Mutating a nanobody against CMP-N-acetylneuraminic acid synthetase

The target is CMP-N-acetylneuraminic acid synthetase from Pseudomonadota.

Target sequence: MHSDVIALIPARAGSKGLPGKNIRDLCGKPLYRHSVDAAIEAGISKIYISTDIEEIFSHSLPNGVSVVRRPLEFAQDTTTMAEVLLEFLDTTHRGGATVVLLQPTSPLRRPDHIQAGLRLFSTGDCSLVMSVCEANSGVLKWGQVAGDRFQTLSDPRFCFANRQYLPPVYRPNGALYVFDADTFRTNRDFSAASIKVVQMSKEESLDVDTLDDFGKCETAISQRLSQ

Starting nanobody: EVQLQASGGGFVQPGGSLRLSCAASGSTSNFYLMGWFRQAPGKEREFVSAISLYSDDISYYADSVKGRFTISRDNSKNTVYLQMNSLRAEDTATYYCAPVSDYYPRPLYDYWGQGTQVTVSS

A model of the two together, with the target as the first chain:
């Protein structure tokens, strides 16, 4: 028995770093389409774009892709990911589904990353699969300052360790989240326990915020298709 | 569903030229790239070139053909062309056209159609 699988691509009009970036052309198609097409190639048949961008409602889209209007109050700079997800799930009544969240600002995430996420989630021993990339282990040396005190984020011994003795660290890259819709509606965030990961390279993890990021993505796409 | 017909192959001497055609019929709304692959006897199929169906300035080439081959399209005929110049013996292969993945230098589907033979021989 399979849970129903849906993809969600949240694409809002406002962007502080680059206005209109979600519909800006990247290698011959709008930025958000790279996430839609990755979901299709990964074999997801039900795909939702949650958006306040009027232009997307007029785009020619493949079968199985639905454009859902996001209310303006949920499309603000201060709107959290959880608020976007809860609004979508409440508005569309998508209970009984596995949700694959695909942020359009991760255009280099590939279909095989999505497939790996679904496979890991289907083992049934995690509540979330998310994508990560390797980060600089130097963050293990960091801390917060409260008055004259240094409060370490991690084991204090790392503050004084040589780099070769620091363990590798990874960060969520925002490119892929796989979770149960009903569990998320109940918990209202991802703080619940068991997380499995799909690892992505730093190049694949690029998050598009500026024109320079677009240029890097164009180069990466050209290189992978020239092989 | 799209149907693809590759044509234009033949025999040519090294340094010569050929132009291949790939005519598409049916719906192309489900993909952005059309392109060419080739397979020589005893070798794995390899990517040759791809072109965007919707943007005039976007094409991709395998390193082995860059500068010698040019891909183009005529949307009024739903046809993609591969102009092959400065042909070499190692270009000898059966050439196939197919929709191309946006993420890998591979066909988007397991769907090939018939290929066209190119033979470069002195």
């Amino acid at each position: 028995m399979h849970s129903d699988v849906i993809a969600l691509i949240p694409a809002r009009a406002g962007s502080k770093g680059l206005p209109g970036k979600n519909i800006r052309d990247l290698c011959g198609k709008p930025l958000y389409r790279h996430s839609v097409d990755a979901a299709i190639e990964a074999g997801i048949s039900k795909i939702y774009i949650s958006t306040d961008i009027e232009e997307i409602f007029s785009h020619s889209l493949p079968n199985g892709v639905s454009v859902v209007r996001r209310p303006l109050e949920f499309a603000q700079d201060t709107t959290t990911m959880a608020e976007v997800l809860l609004e979508f799930l409440d508005t569309t009544h998508r209970g009984g589904a596995t949700v694959v969240l695909l942020q359009p600002t991760s255009p280099l995430r590939r279909p095989d990353h999505i497939q790996a996420g679904l496979r890991l989630f289907s083992t049934g021993d995690c509540s979330l699969v998310m994508s990560v990339c390797e980060a600089n282990s130097g963050v293990l040396k960091w801390g917060q300052v409260a008055g004259d005190r240094f409060q370490t984020l991690s084991d204090p011994r790392f503050c004084f360790a040589n780099r070769q003795y620091l363990p590798p660290v990874y960060r969520p890259n925002g490119a892929l989240y796989v979770f149960d819709a009903d569990t998320f509606r109940t918990n209202r965030d991802f703080s619940a326990a068991s997380i499995k990961v799909v690892q992505m390279s730093k190049e694949e993890s690029l998050d598009v915020d500026t024109l320079d990021d677009f240029g890097k993505c164009e180069t990466a796409i050209s290189q992978r298709l020239s092989q | 569903e799209v149907q693809l017909q590759a044509s234009g192959g033949g025999f040519v001497q090294p340094g010569g030229s050929l132009r291949l055609s790939c005519a598409a019929s049916g719906s192309t709304s489900n993909f952005y790239l059309m392109g060419w692959f080739r397979q020589a006897p005893g070798k794995e199929r390899e990517f040759v070139s791809a072109i965007s169906l919707y943007s005039d300035d976007i094409s991709y080439y395998a390193d082995s053909v860059k500068g010698r081959f040019t891909i183009s399209r005529d949307n009024s005929k739903n046809t993609v062309y591969l102009q092959m110049n400065s042909l070499r013996a190692e270009d000898t292969a059966t050439y196939y056209c197919a929709p191309v993945s946006d993420y890998y230098p591979r066909p988007l589907y397991d769907y090939w159609g018939q290929g066209t033979q190119v033979t470069v021989s002195s």

All structures and changes in binding here come from computation, not from experiment.

What does Ser55→Met + Tyr103→Asp do to the starting nanobody, our first parent?

Result: The modelled interaction gets much weaker, and the mutant cannot be placed reliably. In the parent, Tyr103 of the CDR3 loop hydrogen-bonds to the backbone of target His34 and Ala38 and nestles against Asp37, Ala38, Pro111 and Arg224. A short, charged aspartate probably suits that space poorly, though Ser55 in CDR2, which grazes target Gly28, changes too.

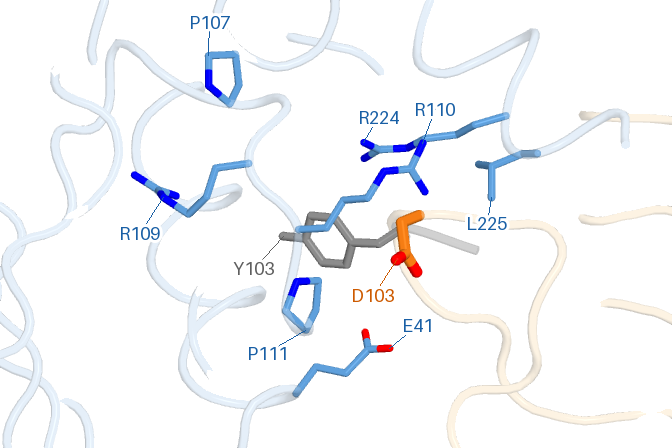
Tyr103→Asp on the parent's pose near target Glu41, Pro111 and Arg224, with the old side chain gray, the new one orange and target residues blue. Each close-up shows one of several predicted models, with close polar atoms joined by dashes; the description keeps to bonds found in a majority of the models.

What about Tyr32→Asn, in CDR1?

Result: This mutant outperforms in silico and becomes the parent. The tyrosine lay against target Gly28, Lys29 and Arg33, hydrogen-bonding to Arg33. Asparagine keeps the Gly28 contact and bonds to the backbone of target Cys27, suggesting that a compact amide fits this loop better.

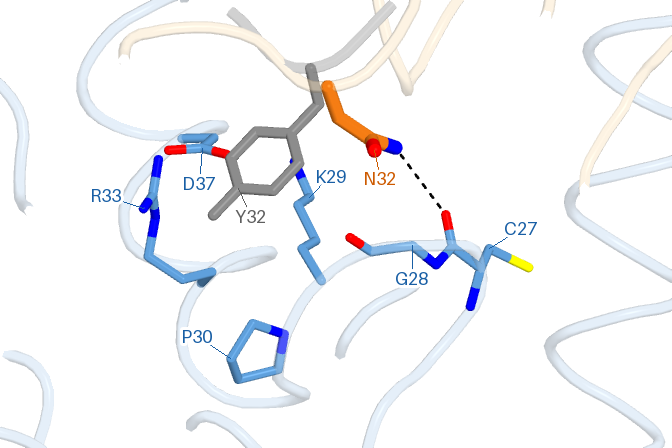
Tyr32→Asn beside target Cys27, Gly28, Lys29 and Arg33.

How does Ser55→Gln + Tyr103→Thr fare?

Result: It is computed to be strongly unfavorable, with no dependable binding pose. Binder Ser55 only skims target Asp25 and Gly28, so the likelier cause is threonine, which has a hydroxyl but lacks tyrosine's reach toward the target's His34 helix.

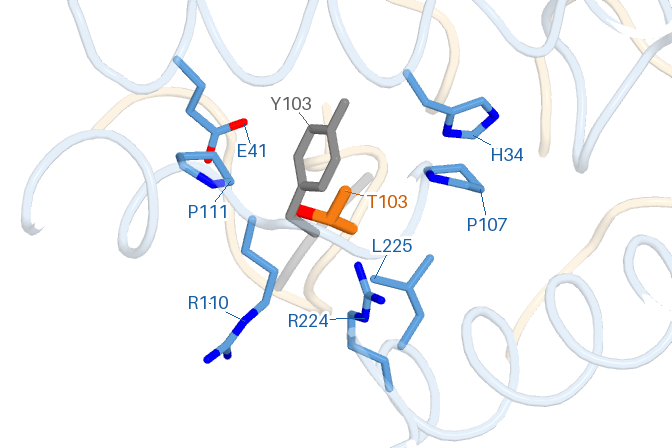
Tyr103→Thr on the parent's pose, near target His34, Glu41 and Pro111.

What happens with Asn32→Tyr + Ser59→Ile?

Result: The modelled interaction is essentially unchanged, and the parent stays. The restored tyrosine trades the bond to target Cys27 for its old Lys29 and Arg33 contacts. Position 59 in CDR2 makes no lasting contact either way, but neighboring Ile58 now meets target Ser222. Ile59 may indirectly offset the cost of tyrosine.

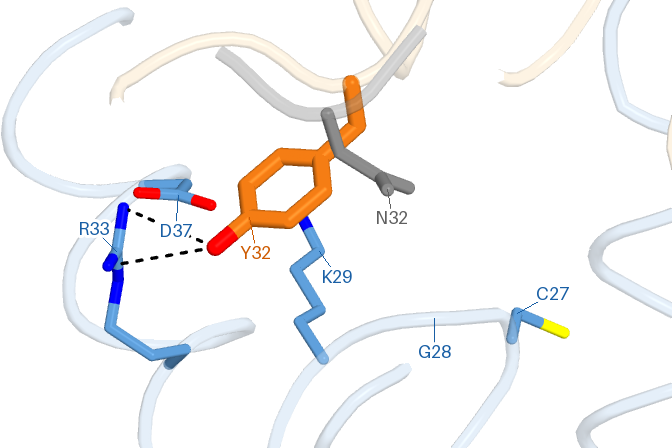
Asn32→Tyr beside target Cys27, Lys29 and Arg33.

And Tyr103→Leu + Pro105→Ala?

Result: The mutant underperforms badly in silico, leaving its placement uncertain. Leucine is hydrophobic but cannot make tyrosine's side-chain hydrogen bonds. Alanine removes a proline that rests on target Leu225 and may stiffen CDR3. Either loss could matter.

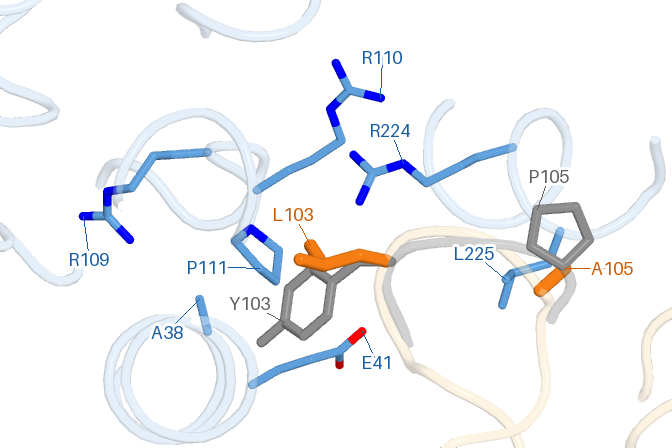
Tyr103→Leu + Pro105→Ala on the parent's pose, near target Ala38, Pro111 and Leu225.

What comes of Ser29→Asp + Asn32→Tyr?

Result: The modelled interaction gets far weaker. Binder Ser29 brushed target Ser60, whereas aspartate finds no stable partner. Tyr32 again bonds to target Arg33, and this position loses both Cys27 and Gly28. These modest shifts do not readily explain so large a drop.

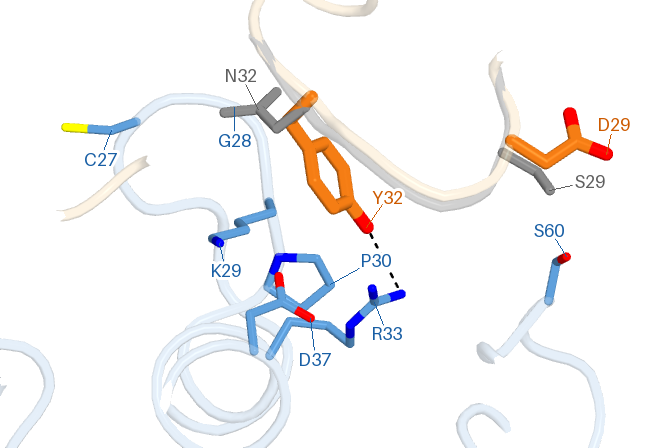
Ser29→Asp + Asn32→Tyr with target Cys27, Lys29, Arg33 and Ser60.

How does Tyr104→Ser + Leu108→Arg compare with the parent?

Result: This CDR3 pair is computed to be unfavorable. Tyr104 lay against target Arg110 and Pro111 and hydrogen-bonded to both the backbone and side chain of Asp112, while serine merely grazes Leu225. Binder Arg108 gains a salt bridge to target Glu41, apparently too little to compensate, and binder Asn32 loses its hold on the target loop.

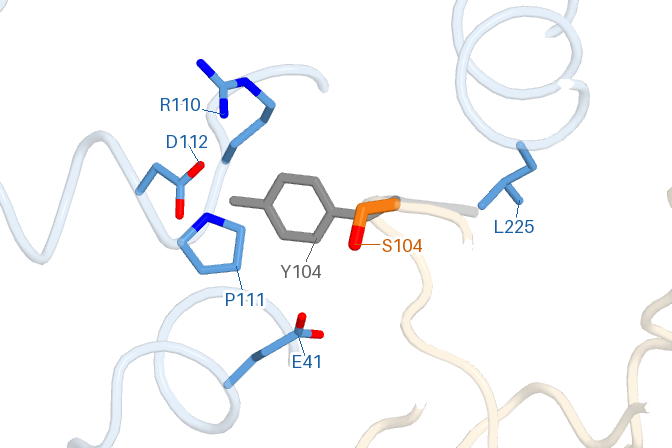
Tyr104→Ser near target Arg110, Pro111 and Asp112.

What is the effect of Leu33→Arg + Ser55→Asp?

Result: The mutant falls far short in silico and has no trustworthy pose. Both original residues make only glancing contact, Leu33 with target Leu225 and Ser55 with target Asp25 and Gly28. A charge beside a leucine, or an acid beside another acid, could be responsible.

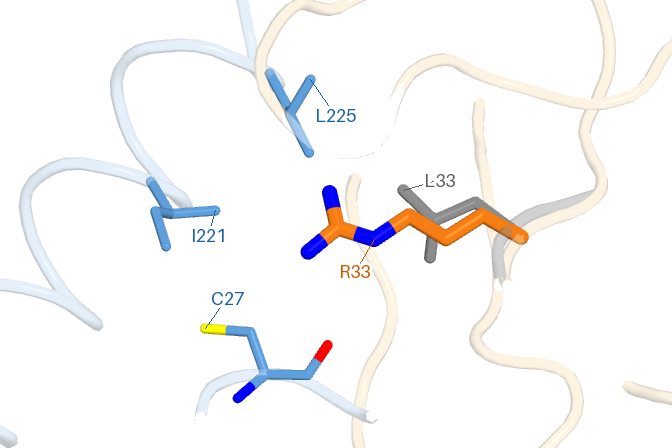
Leu33→Arg on the parent's pose, near target Cys27, Ile221 and Leu225.

What does Asp102→Asn do in CDR3?

Result: It is computed to be very unfavorable. Aspartate formed a salt bridge with target Lys29, despite sitting near the like-charged Asp37. Neutral asparagine keeps a hydrogen bond to Lys29, touches Asp37 and bonds through its backbone to target Glu41. Losing the charge pair may be costly, and binder Asn32 and Tyr104 also lose their bonds to the target backbone.

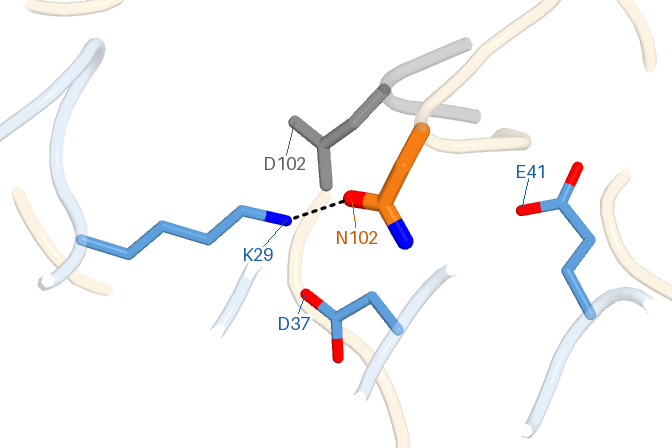
Asp102→Asn among target Lys29, Asp37 and Glu41.

What about Asp102→Asn + Pro105→Arg?

Result: The modelled interaction gets stronger, and both mutations are carried forward. Where proline simply rested on target Leu225, arginine also bonds to its backbone and reaches Gln227. Binder Asn102 now hydrogen-bonds to target Glu41 and, through its backbone, Arg224, while binder Asn32 switches to target Asp37. Since Asp102→Asn alone was unfavorable, Arg105 makes the difference here, perhaps by securing the end of the target chain.

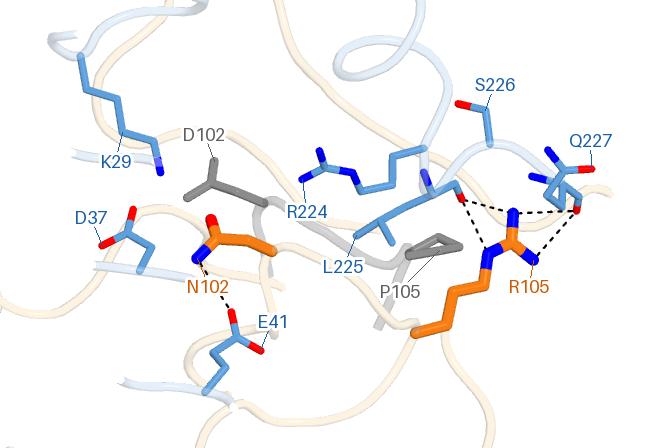
Asp102→Asn + Pro105→Arg with target Glu41, Arg224, Leu225 and Gln227.

How does Tyr104→Ile + Arg105→His fare?

Result: It underperforms by a wide margin in silico, with no convincing pose. Isoleucine cannot reproduce tyrosine's hydrogen bonds to target Asp112, and histidine may be too short to engage Leu225 and Gln227 as arginine does. The two effects cannot be separated.

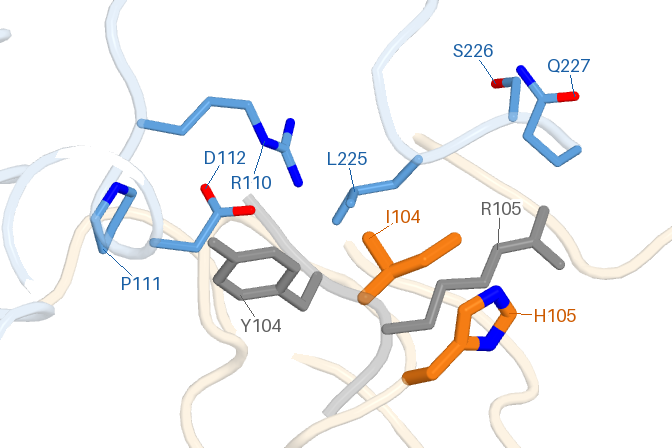
Tyr104→Ile + Arg105→His on the parent's pose, near target Asp112, Leu225 and Gln227.

What happens with Tyr103→Val?

Result: The modelled interaction becomes much weaker, and no reliable pose remains. The parent's tyrosine bonds to the backbone of target His34 and sits among Ala38, Glu41, Arg110, Pro111 and Arg224. This single mutation isolates its importance, and small, nonpolar valine presumably cannot bridge those segments.

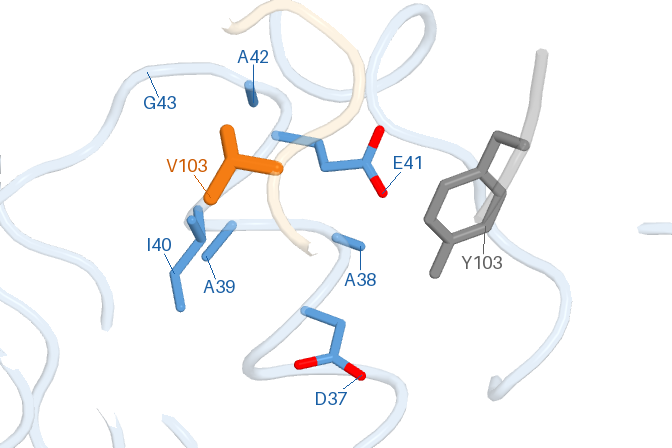
Tyr103→Val on the parent's pose, beside target Asp37, Ala38 and Glu41.

And Asn32→Trp + Ser59→Ile?

Result: The pair is computed to be favorable, giving a new parent. Asn32 touched target Lys29 and bonded to Asp37. Tryptophan spreads across target Cys27, Lys29 and Ile221 and bonds to the Cys27 backbone, while binder Asn102 takes over the bond to Asp37. The broad indole ring is a plausible cause, although Ile59, still without lasting contact, may help indirectly.

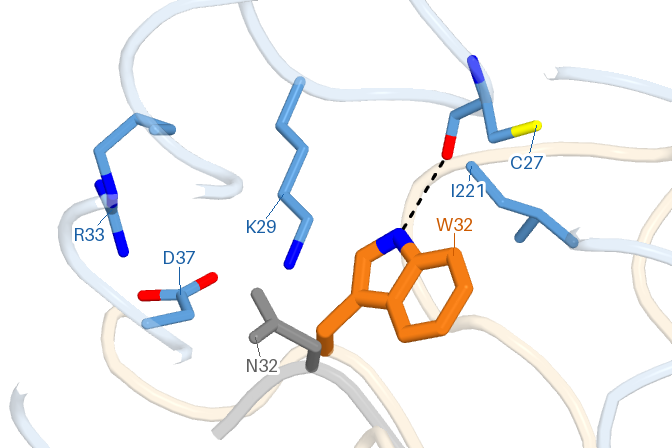
Asn32→Trp among target Cys27, Lys29, Asp37 and Ile221.

What comes of Asn30→Trp + Leu33→Met, both in CDR1?

Result: In silico, this mutant greatly underperforms. Trp30 keeps asparagine's contact with target Pro62 and adds a bond from its own backbone to Arg33. Met33, like leucine, hardly reaches target Leu225. Binder Asn102 swaps a bond to target Asp37 for one to Glu41, but the contacts leave the size of the loss unexplained.

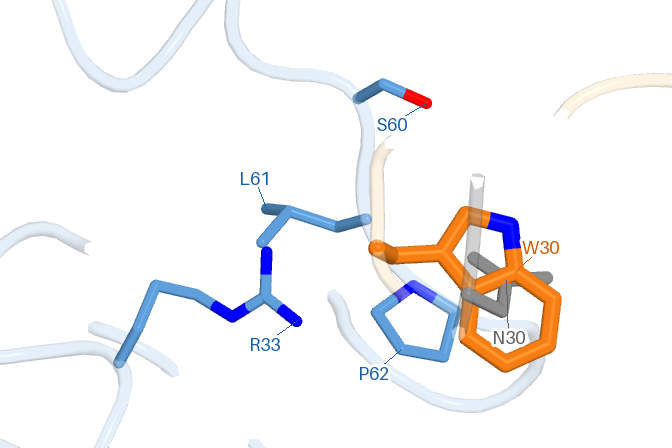
Asn30→Trp near target Arg33 and Pro62.

How does Tyr54→Phe + Arg105→Lys compare?

Result: It is computed to be about neutral, so the parent is kept. Either ring at CDR2 position 54 rests on target Gly28, suggesting the hydroxyl is dispensable. Lysine, long and positive like arginine, still lies against target Leu225, with its hydrogen bond moving to the Gln227 backbone.

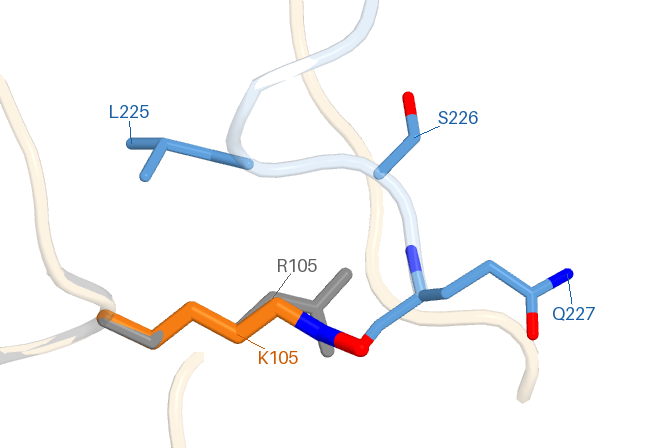
Arg105→Lys beside target Leu225, Ser226 and Gln227.

What is the effect of Ser52→Gly + Tyr104→Leu?

Result: The modelled interaction weakens sharply. Leucine gives up tyrosine's contacts with target Pro111 and Asp112 and only brushes Leu225. That echoes the other Tyr104 replacements, though glycine also loses a faint contact with target Cys27 and may loosen CDR2.

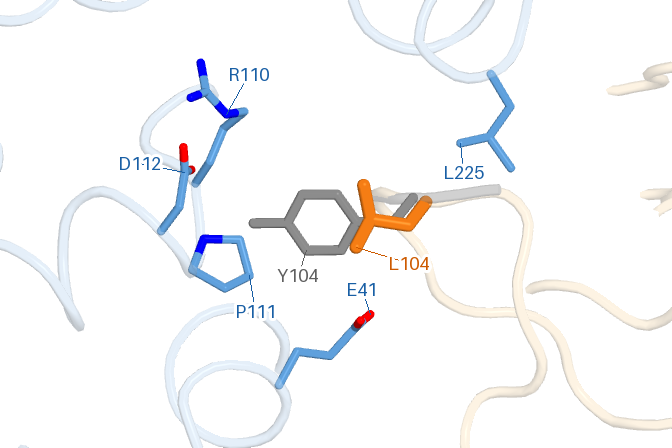
Tyr104→Leu near target Pro111, Asp112 and Leu225.

What does Ser55→Leu + Tyr103→Asn do?

Result: It is computed to be highly unfavorable and cannot be positioned with confidence. Asparagine can hydrogen-bond but is probably too small to fill tyrosine's place. Binder Ser55 lies against target Cys27 in this parent, so leucine might also crowd that loop.

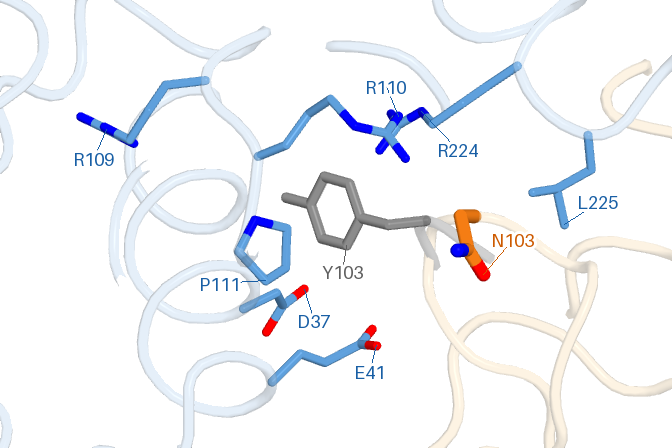
Tyr103→Asn on the parent's pose, near target Glu41, Arg110, Pro111 and Arg224.

The best design overall carries Tyr32→Trp + Ser59→Ile + Asp102→Asn + Pro105→Arg. It far outperforms the starting nanobody in silico, and its interface is predicted with confidence.

Final sequence: EVQLQASGGGFVQPGGSLRLSCAASGSTSNFWLMGWFRQAPGKEREFVSAISLYSDDIIYYADSVKGRFTISRDNSKNTVYLQMNSLRAEDTATYYCAPVSNYYRRPLYDYWGQGTQVTVSS

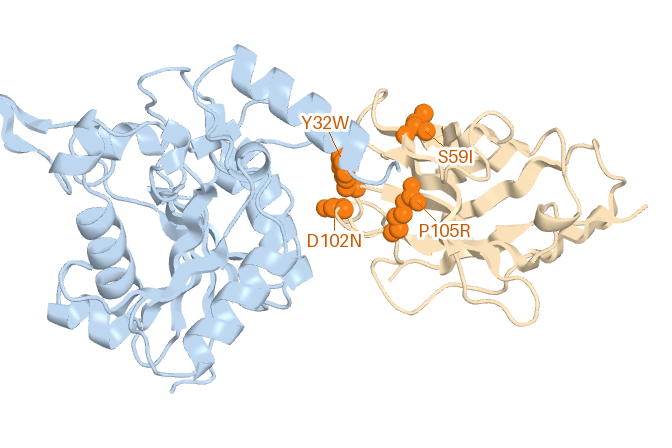
The whole final complex, with the target pale blue, the binder pale orange and side chains that differ from the start as orange spheres.

For this target, the predictions favor a binder anchored by its CDR3 tyrosines. Tyr103 reaches between the target's His34 helix, Pro111 and Arg224, while Tyr104 rests on target Pro111 and bonds to Asp112. Every mutant with a smaller, nonaromatic residue at either site underperforms, though Tyr104 is never changed alone.

Beside them, the predictions favor a long, positive side chain at binder position 105, able to bond to the backbone at the target's end. At binder position 32, they favor a hydrogen bond to the target's Cys27 backbone, made by asparagine or, in the best design, by tryptophan accompanied by Ile59. Position 54 appears to accept tyrosine or phenylalanine.

The main things to avoid are shrinking either CDR3 tyrosine and neutralizing binder Asp102 without the accompanying change at 105. New charges at binder positions 29, 33 and 55, and the Trp30 and Met33 combination, also look unfavorable in the predictions, although that evidence comes only from paired mutations.